Side-chain chemistry in a nanobody against a Flavobacteriales exonuclease domain

The target is an exonuclease domain-containing protein from Flavobacteriales, and the sequence used may be just one domain of it.

Target sequence: MYDKNKIVILDLEATCWEQNSSYQRSLSEIIEIGVCVLDINTGGITQNEGILVKPFKSEVSAFCTELTTLTQEMLDTKGVTLSEACMILREEYKTETLVWASYGEYDKKMLENQCRKWSILYPMNDNHINVKKELSKISMKSMGMERALKYIGIKLDGTHHRGVDDARNIAKILYWLVNNSKSDVNTMINEK

Starting nanobody sequence: QVQLVESGGGLVQPGGSLRLSCAASGFLFIFVDMTWVRQAPGKGPEWIATIAIDGSTTYADSTKGRFTISRDNAKNTLYLQMTSLKPEDTALYYCARESRSGTGPGDFAYRGPGTQVTVSS

Predicted starting complex, target first:
Amino acid sequence: MYDKNKIVILDLEATCWEQNSSYQRSLSEIIEIGVCVLDINTGGITQNEGILVKPFKSEVSAFCTELTTLTQEMLDTKGVTLSEACMILREEYKTETLVWASYGEYDKKMLENQCRKWSILYPMNDNHINVKKELSKISMKSMGMERALKYIGIKLDGTHHRGVDDARNIAKILYWLVNNSKSDVNTMINEK
Amino acid sequence: QVQLVESGGGLVQPGGSLRLSCAASGFLFIFVDMTWVRQAPGKGPEWIATIAIDGSTTYADSTKGRFTISRDNAKNTLYLQMTSLKPEDTALYYCARESRSGTGPGDFAYRGPGTQVTVSS
Repeated sequence: MYDKNKIVILDLEATCWEQNSSYQRSLSEIIEIGVCVLDINTGGITQNEGILVKPFKSEVSAFCTELTTLTQEMLDTKGVTLSEACMILREEYKTETLVWASYGEYDKKMLENQCRKWSILYPMNDNHINVKKELSKISMKSMGMERALKYIGIKLDGTHHRGVDDARNIAKILYWLVNNSKSDVNTMINEK
Repeated sequence: QVQLVESGGGLVQPGGSLRLSCAASGFLFIFVDMTWVRQAPGKGPEWIATIAIDGSTTYADSTKGRFTISRDNAKNTLYLQMTSLKPEDTALYYCARESRSGTGPGDFAYRGPGTQVTVSS
């Protein structure tokens, strides 16, 4: 069933290190795909999950665990492959047809790069909203998600740097934008 | 829509056998861990068994050796084969889909309404 009022929110977590060299960035792999579905008419948030992903080669460092709370053991026991995670996105979240959103461009680029690197069919369609950019048009400054929540007067819900919780908070920011911006959803899609 | 629908409960004599089924729809069944839980009147929920995506199984001590969890991924169906049933097995039995978020067996994203098992002479 097609639903024009639904937007998929996506937030990625990836292996990371305290030193952020170009070499280490080249090793970074997705380890959680936070996802939920926002109903733009009601503000309702459903299907909020953190899809845990087993990296192909990279390992979860102590720094990464400190930042994200994700451990190698969690990924080993509960994680799926990136290919399987993409299948979940397509089949359960209808990501090939629904408009989707993320906070900034990083998540879009990271998913594209990882799918290309590992020869995985990219699961997202072209209709993307950069929530960070859309908020900056109102605030006149670029803010991380936590500061954005404070700016609009919403308390952070859950644990920052867990994809499941960050996706839900980003959905709240997007809903605020839908109700407080001159732009409608169609004008937010792929805005430069 | 995620749906879980249990069936196969009923009245059975002590020492008898019963097979419960849980029909799943609305999600990719093969990529989630599935669990059976029971709840007797006036008691809290009791975890029974979990079957992981790789097919590995774990069981509660109270039912180990008597109950067998299995799944048929082609039919999107979870099973609980119960044997050597005792009056203390009387409970509402329901299946649950585990959360993908890594918080363990007690974090059930979805559960079914359950099927009643009554063990009595």

The site on the target includes a strand, E49 to L52, and a helical face where hydrophobic M87 and I88 lie among acidic E84, E91 and E92. Other residues of the site include T77, K78 and R168 in helices, and Q47, N48, V80 and R162 in loops.

All structures and outcomes here come from computational prediction rather than measurement, and real binding may differ. Each trial makes two substitutions in the parent sequence, meaning the best design so far, and is judged against it.

Trial 1. F27K and L28K put two lysines into the binder's CDR1. F27 rests against target E92, while L28 lies on target M87, I88 and E91 and hydrogen-bonds to E92 through its backbone. The predicted affinity of this variant falls far below that of the parent sequence. No reliable pose emerges. Lysine might seem to suit an acidic helix, but it probably cannot replace hydrophobic packing on M87 and I88.

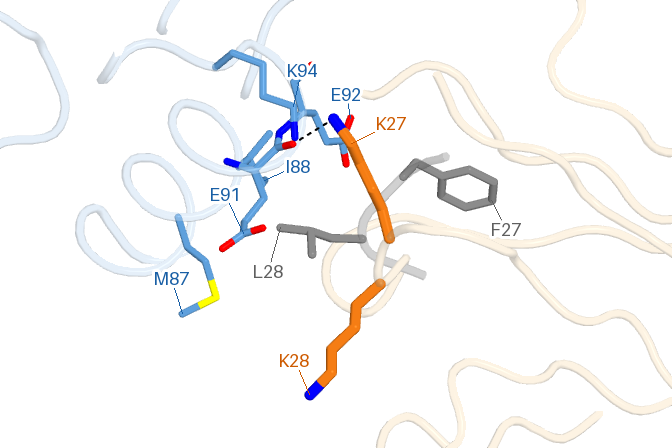
F27K and L28K beside target M87, I88, E91 and E92, with old side chains in gray, new ones in orange and target residues in blue. Throughout, dashed lines are the polar contacts of just the one model drawn; only those that persist from model to model count as bonds in the text.

Trial 2. S99R and S101G alter CDR3. S99 has no lasting contact, while S101 hydrogen-bonds to the backbone of target G50 and to target R162. In this binder, the pair is predicted to boost binding greatly, and the variant becomes the parent sequence. R99 bonds to the backbone of target N48 and lies against E49. G101 keeps the backbone bonds to G50 and R162. Elsewhere, binder R100 gains a backbone bond with target G50, binder R97 a salt bridge with target E92, and binder F31 a contact with target V80. Glycine's flexibility and arginine's reach may seat the loop better along the strand, though their contributions cannot be separated.

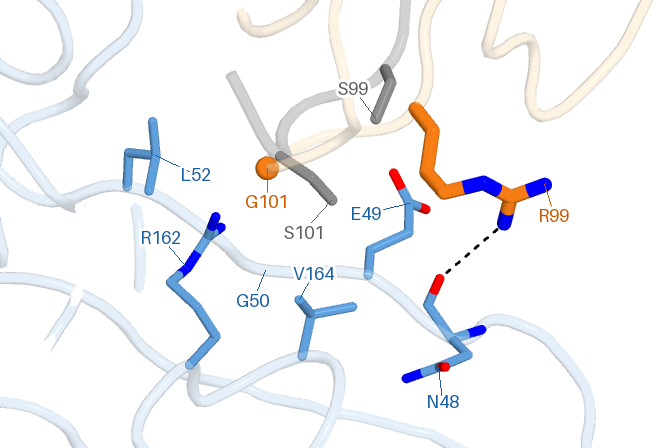
S99R and S101G with target N48, E49, G50 and R162.

Trial 3. R99S and G104D change two CDR3 residues: R99, which contacts target N48 and E49, and G104, which has no stable partner. The expected outcome is a less stable complex, so the parent sequence stays. S99 still bonds to N48 but no longer packs against E49, and D104 makes no lasting contact. Binder Y110 gains a hydrogen bond to target E49, but binder R100 loses its backbone bond to E49 and binder R97 its bridge to target E92. Making the loop more negative plausibly works against it at this acidic site.

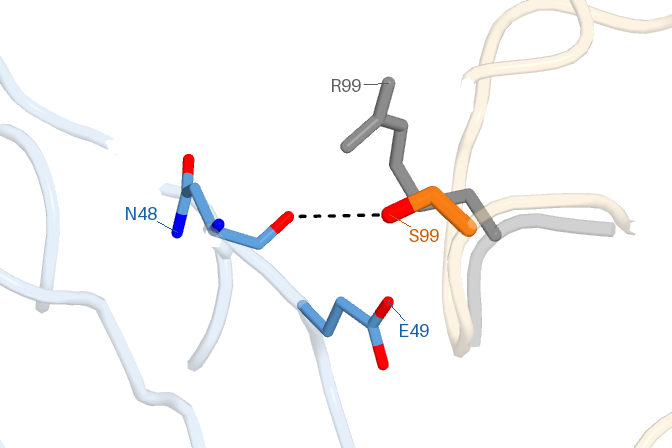
R99S with target N48 and E49.

Trial 4. F27K and D33Y fall in CDR1, where F27 now only grazes target E92 and D33 forms a salt bridge with target K78. The variant is predicted to bind about as well as the parent sequence and is not carried forward. K27 lies against target E91, while Y33 rests on K78 and bonds to the backbone of target T77, perhaps offsetting the lost bridge. The tolerance of K27 here points to L28K as the likelier problem in trial 1.

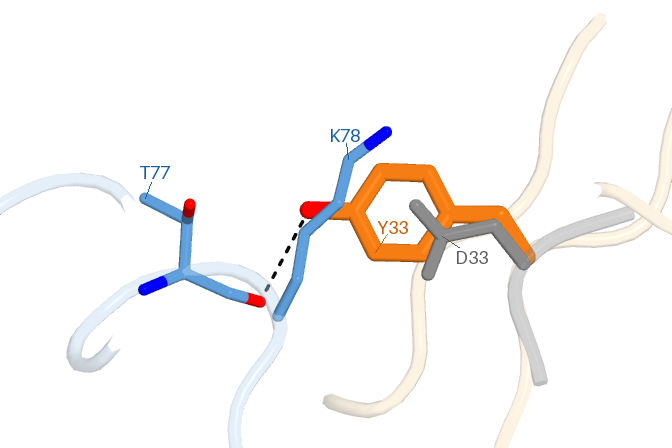
D33Y with target T77 and K78.

Trial 5. R100Y and Y110L are both in CDR3. R100 lies across target E49, I51 and I88, forms salt bridges with E49 and E92, and bonds through its backbone to E49 and G50. Y110 only brushes target Q47. Computed affinity trails that of the parent sequence by a wide margin. Y100 keeps the packing and hydrogen-bonds to E92, but both salt bridges and the G50 bond disappear. Binder G101 also loses its backbone bonds, and L110 has no steady partner. Packing alone apparently cannot replace arginine's charge, although Y110L may contribute.

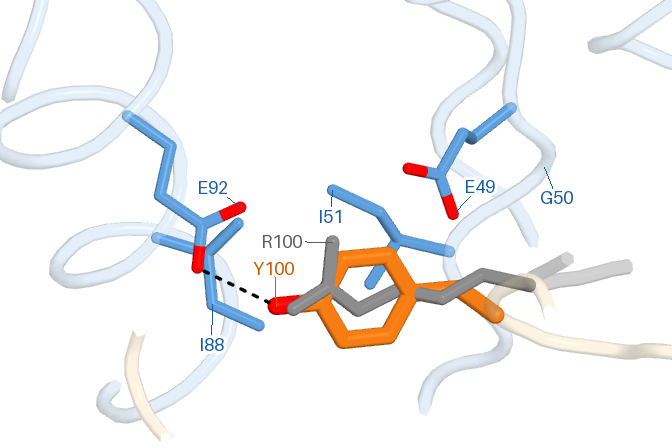
R100Y with target E49, G50, I51, I88 and E92.

Trial 6. F31L replaces a CDR1 ring that touches target V80, E84, M87 and I88, and S56R replaces a CDR2 serine with no stable contact. In this binder, the two are expected to strengthen binding, and both enter the parent sequence. L31 keeps all of those contacts except M87, and R56 reaches target T77. The gain could come from a better fit of leucine, from arginine's added contact and charge, or from both.

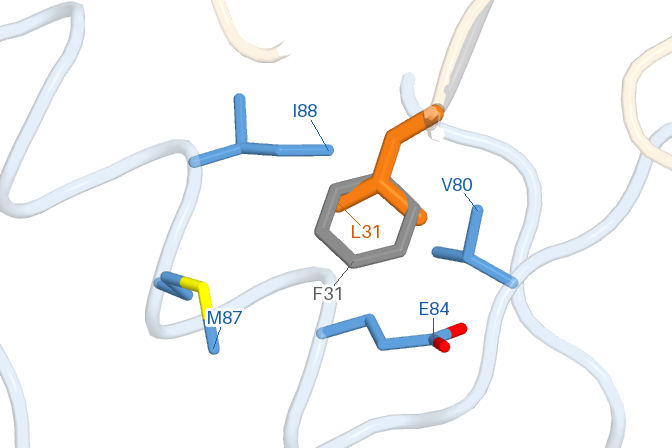
F31L with target V80, E84, M87 and I88.

Trial 7. L31F and R99S restore two starting residues. Binder L31 sits on target V80, E84 and I88, and binder R99 bonds to the backbone of target N48. The modelled outcome is a strongly destabilized complex, and neither substitution is kept. F31 regains target M87, while S99 loses the N48 bond and merely skims target E49. Both variants carrying R99S fare worse, suggesting that this arginine matters, though neither isolates it.

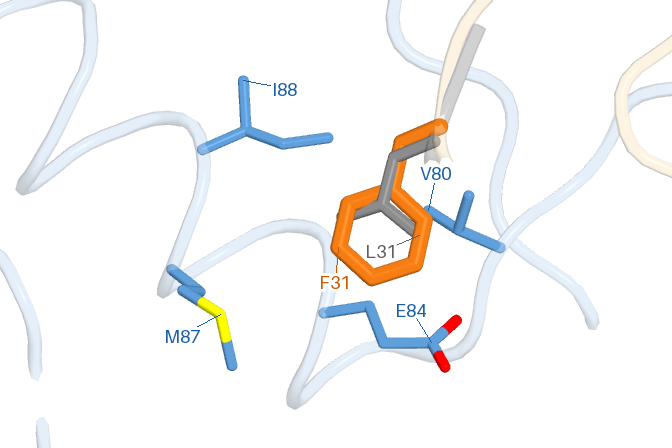
L31F with target V80, E84, M87 and I88.

Trial 8. A52G in CDR2 and G106M in CDR3 change residues with no persistent target contact. The variant is predicted to bind the target better and becomes the parent sequence. Neither new residue makes a steady contact, but binder E98 gains a salt bridge with target K78. The effect may be indirect, through loop shape, and the contacts do not reveal which substitution is responsible.

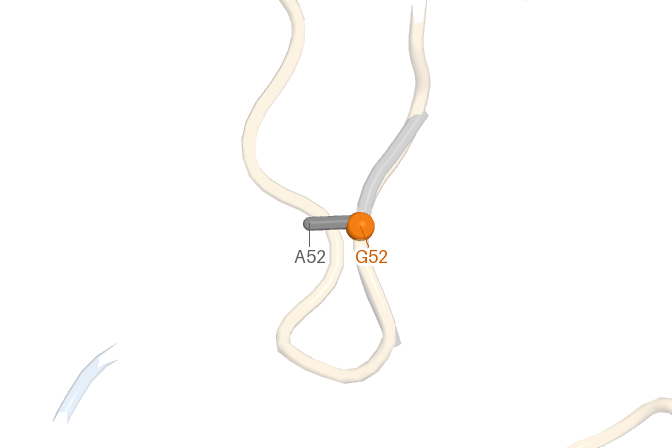
A52G, with no target residue near enough to be drawn.

Trial 9. R97D and G101L alter CDR3, where R97 forms salt bridges with target E49 and E92, and the G101 backbone bonds to target G50 and R162. Predicted affinity is far lower than that of the parent sequence, and the binder cannot be placed with confidence. Aspartate probably repels the two glutamates, and leucine may crowd a position where small serine and glycine both bond to the strand.

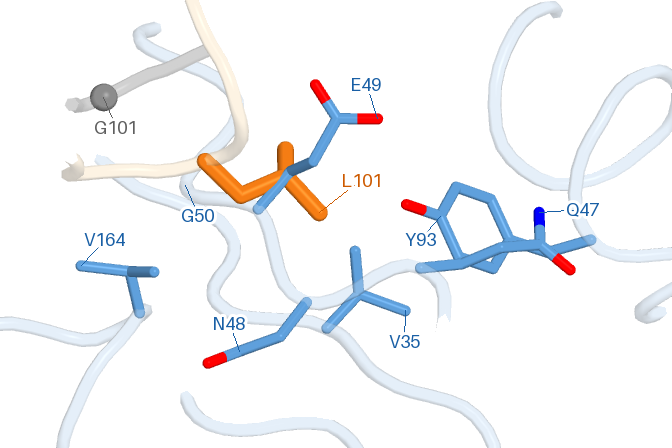
G101L, laid onto the pose of the parent sequence, with target Q47, N48, E49 and G50.

Trial 10. I30F changes a CDR1 residue without a stable contact, and I53H a CDR2 residue that lightly touches target K78 and V80. In this binder, the pair leaves predicted binding essentially unaltered, so the parent sequence stays. F30 grazes target M87, while H53 settles against K78 and V80 and bonds to the backbone of target G79. The contacts do not explain why these additions bring no gain.

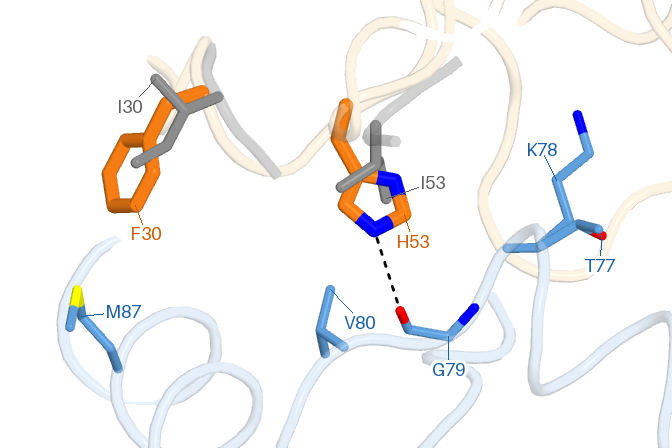
I30F and I53H with target K78, G79, V80 and M87.

Trial 11. R99Y and R100K replace adjacent CDR3 arginines. R99 contacts target N48 and E49, close to the like charge of target R168, and R100 bridges target E49 and E92 while pairing with G50. The computed outcome is a far less stable complex, with no dependable pose. Lysine keeps the charge but lacks arginine's broad hydrogen-bonding head, which may be needed at position 100. The loss of R99 could also be responsible.

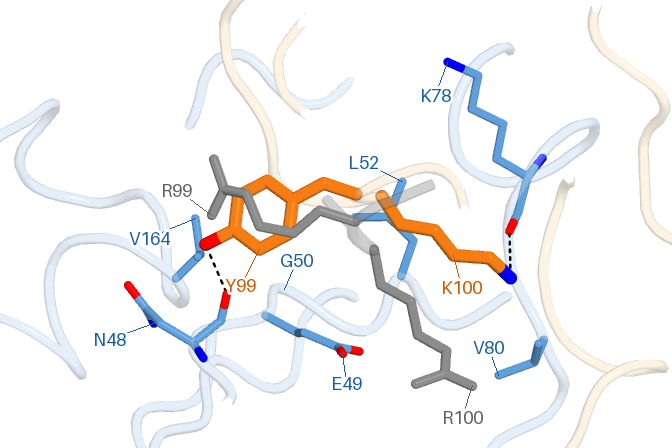
R99Y and R100K with target N48, E49, G50 and L52.

Trial 12. F27K and R100N replace the CDR1 ring that skims target E92 and the CDR3 arginine that spans target E49, I51, I88 and E92. The variant is expected to bind far worse than the parent sequence, and its pose is uncertain. Since K27 is tolerated in trial 4, the likelier cause is asparagine, which is short and cannot form salt bridges.

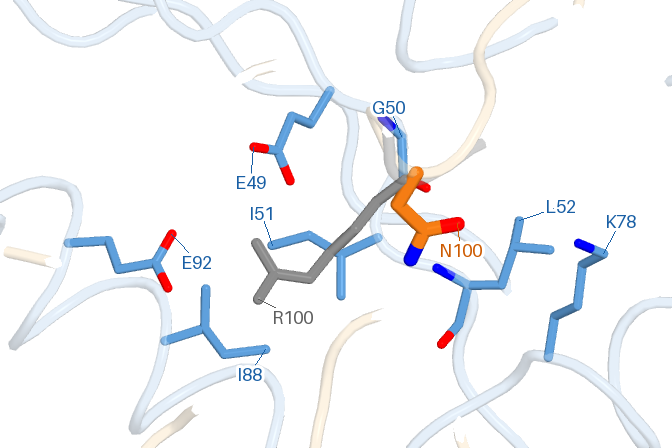
R100N with target E49, I51, I88 and E92.

Trial 13. L28R and L31R replace two CDR1 leucines, L28 on target M87, I88 and E91, and L31 on target V80, E84 and I88. Modelled affinity lags far behind that of the parent sequence. R28 keeps M87 and forms a salt bridge with E91, and R31 forms one with E84, but neither packs against I88 and the V80 contact is gone. Salt bridges at these positions seem a poor exchange for hydrophobic packing.

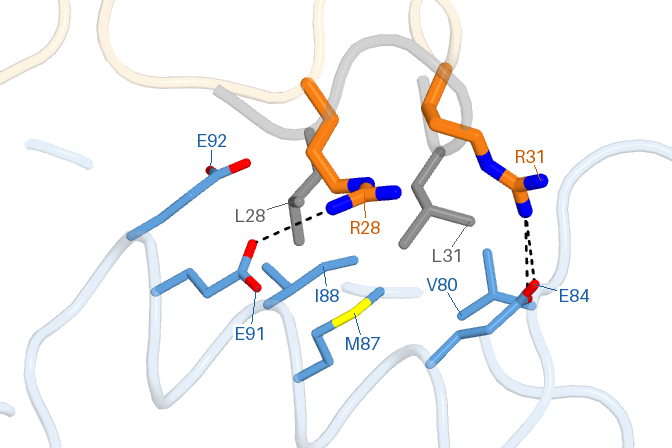
L28R and L31R with target V80, E84, M87, I88 and E91.

Trial 14. L28D and R100L change the CDR1 leucine on target M87, I88 and E91 and the CDR3 arginine bridging target E49 and E92. In this binder, they are predicted to reduce binding sharply, leaving no trustworthy pose. Aspartate would bring negative charge to a hydrophobic patch edged by glutamates, and leucine cannot form salt bridges, so either could account for the loss.

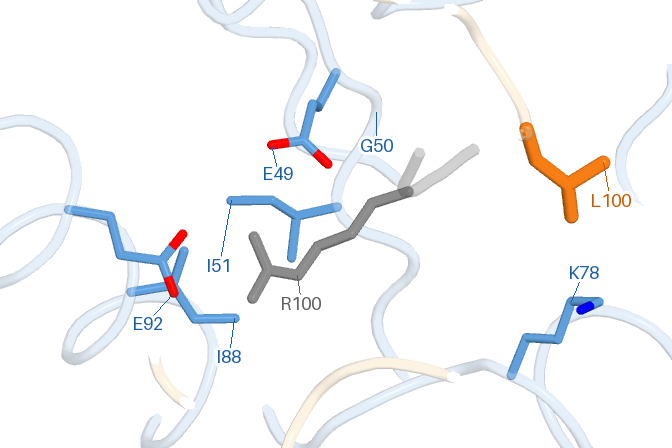
R100L, laid onto the pose of the parent sequence, with target E49, I51, I88 and E92.

Trial 15. R99L and G104D alter CDR3, where R99 touches target N48 and E49 near R168, and G104 has no lasting contact. The predicted outcome is a weaker complex, and the parent sequence stands. L99 rests on E49 but loses the N48 bond, and D104 again finds no partner. Any relief of repulsion from R168 is apparently outweighed, perhaps by the loop's more negative charge, as in trial 3.

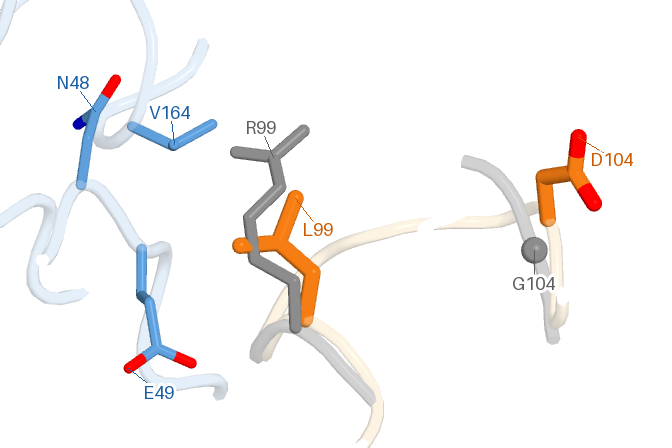
R99L and G104D with target N48, E49 and V164.

The best design overall comes from trial 8 and carries F31L, A52G, S56R, S99R, S101G and G106M. It is predicted to bind far better than the starting nanobody, with a confidently modelled interface.

Final sequence: QVQLVESGGGLVQPGGSLRLSCAASGFLFILVDMTWVRQAPGKGPEWIATIGIDGRTTYADSTKGRFTISRDNAKNTLYLQMTSLKPEDTALYYCARERRGGTGPMDFAYRGPGTQVTVSS

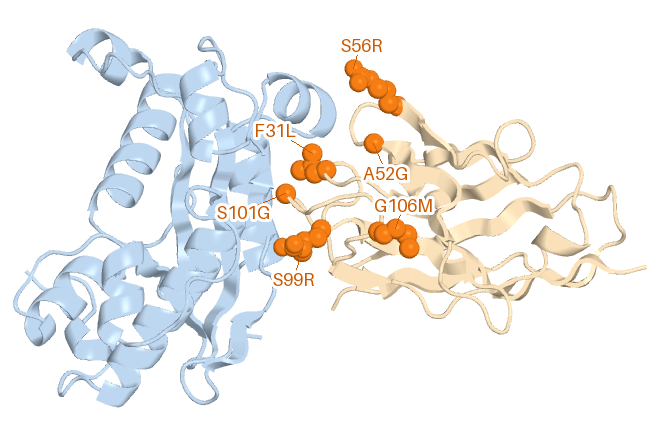
The whole final complex, with the target in pale blue, the binder in pale orange and side chains that differ from the start as orange spheres.

For this target, the predictions favor a positively charged CDR3 along the strand and a hydrophobic CDR1 on the helix. In CDR3, they favor arginines at 97 and 100 to pair with target E49 and E92, arginine at 99 beside target N48, and a small residue such as glycine at 101, whose backbone meets target G50 and R162. In CDR1, they favor leucines at 28 and 31 to cover target V80, M87 and I88. Binder D33 and E98 pair with target K78, though position 33, like 27, 30 and 53, appears more permissive.

Because substitutions come in pairs, each single-position preference is an inference. With that caution, the predictions argue against charged residues at binder positions 28 and 31, replacing R100 even with lysine, bulk at 101, and making CDR3 more acidic.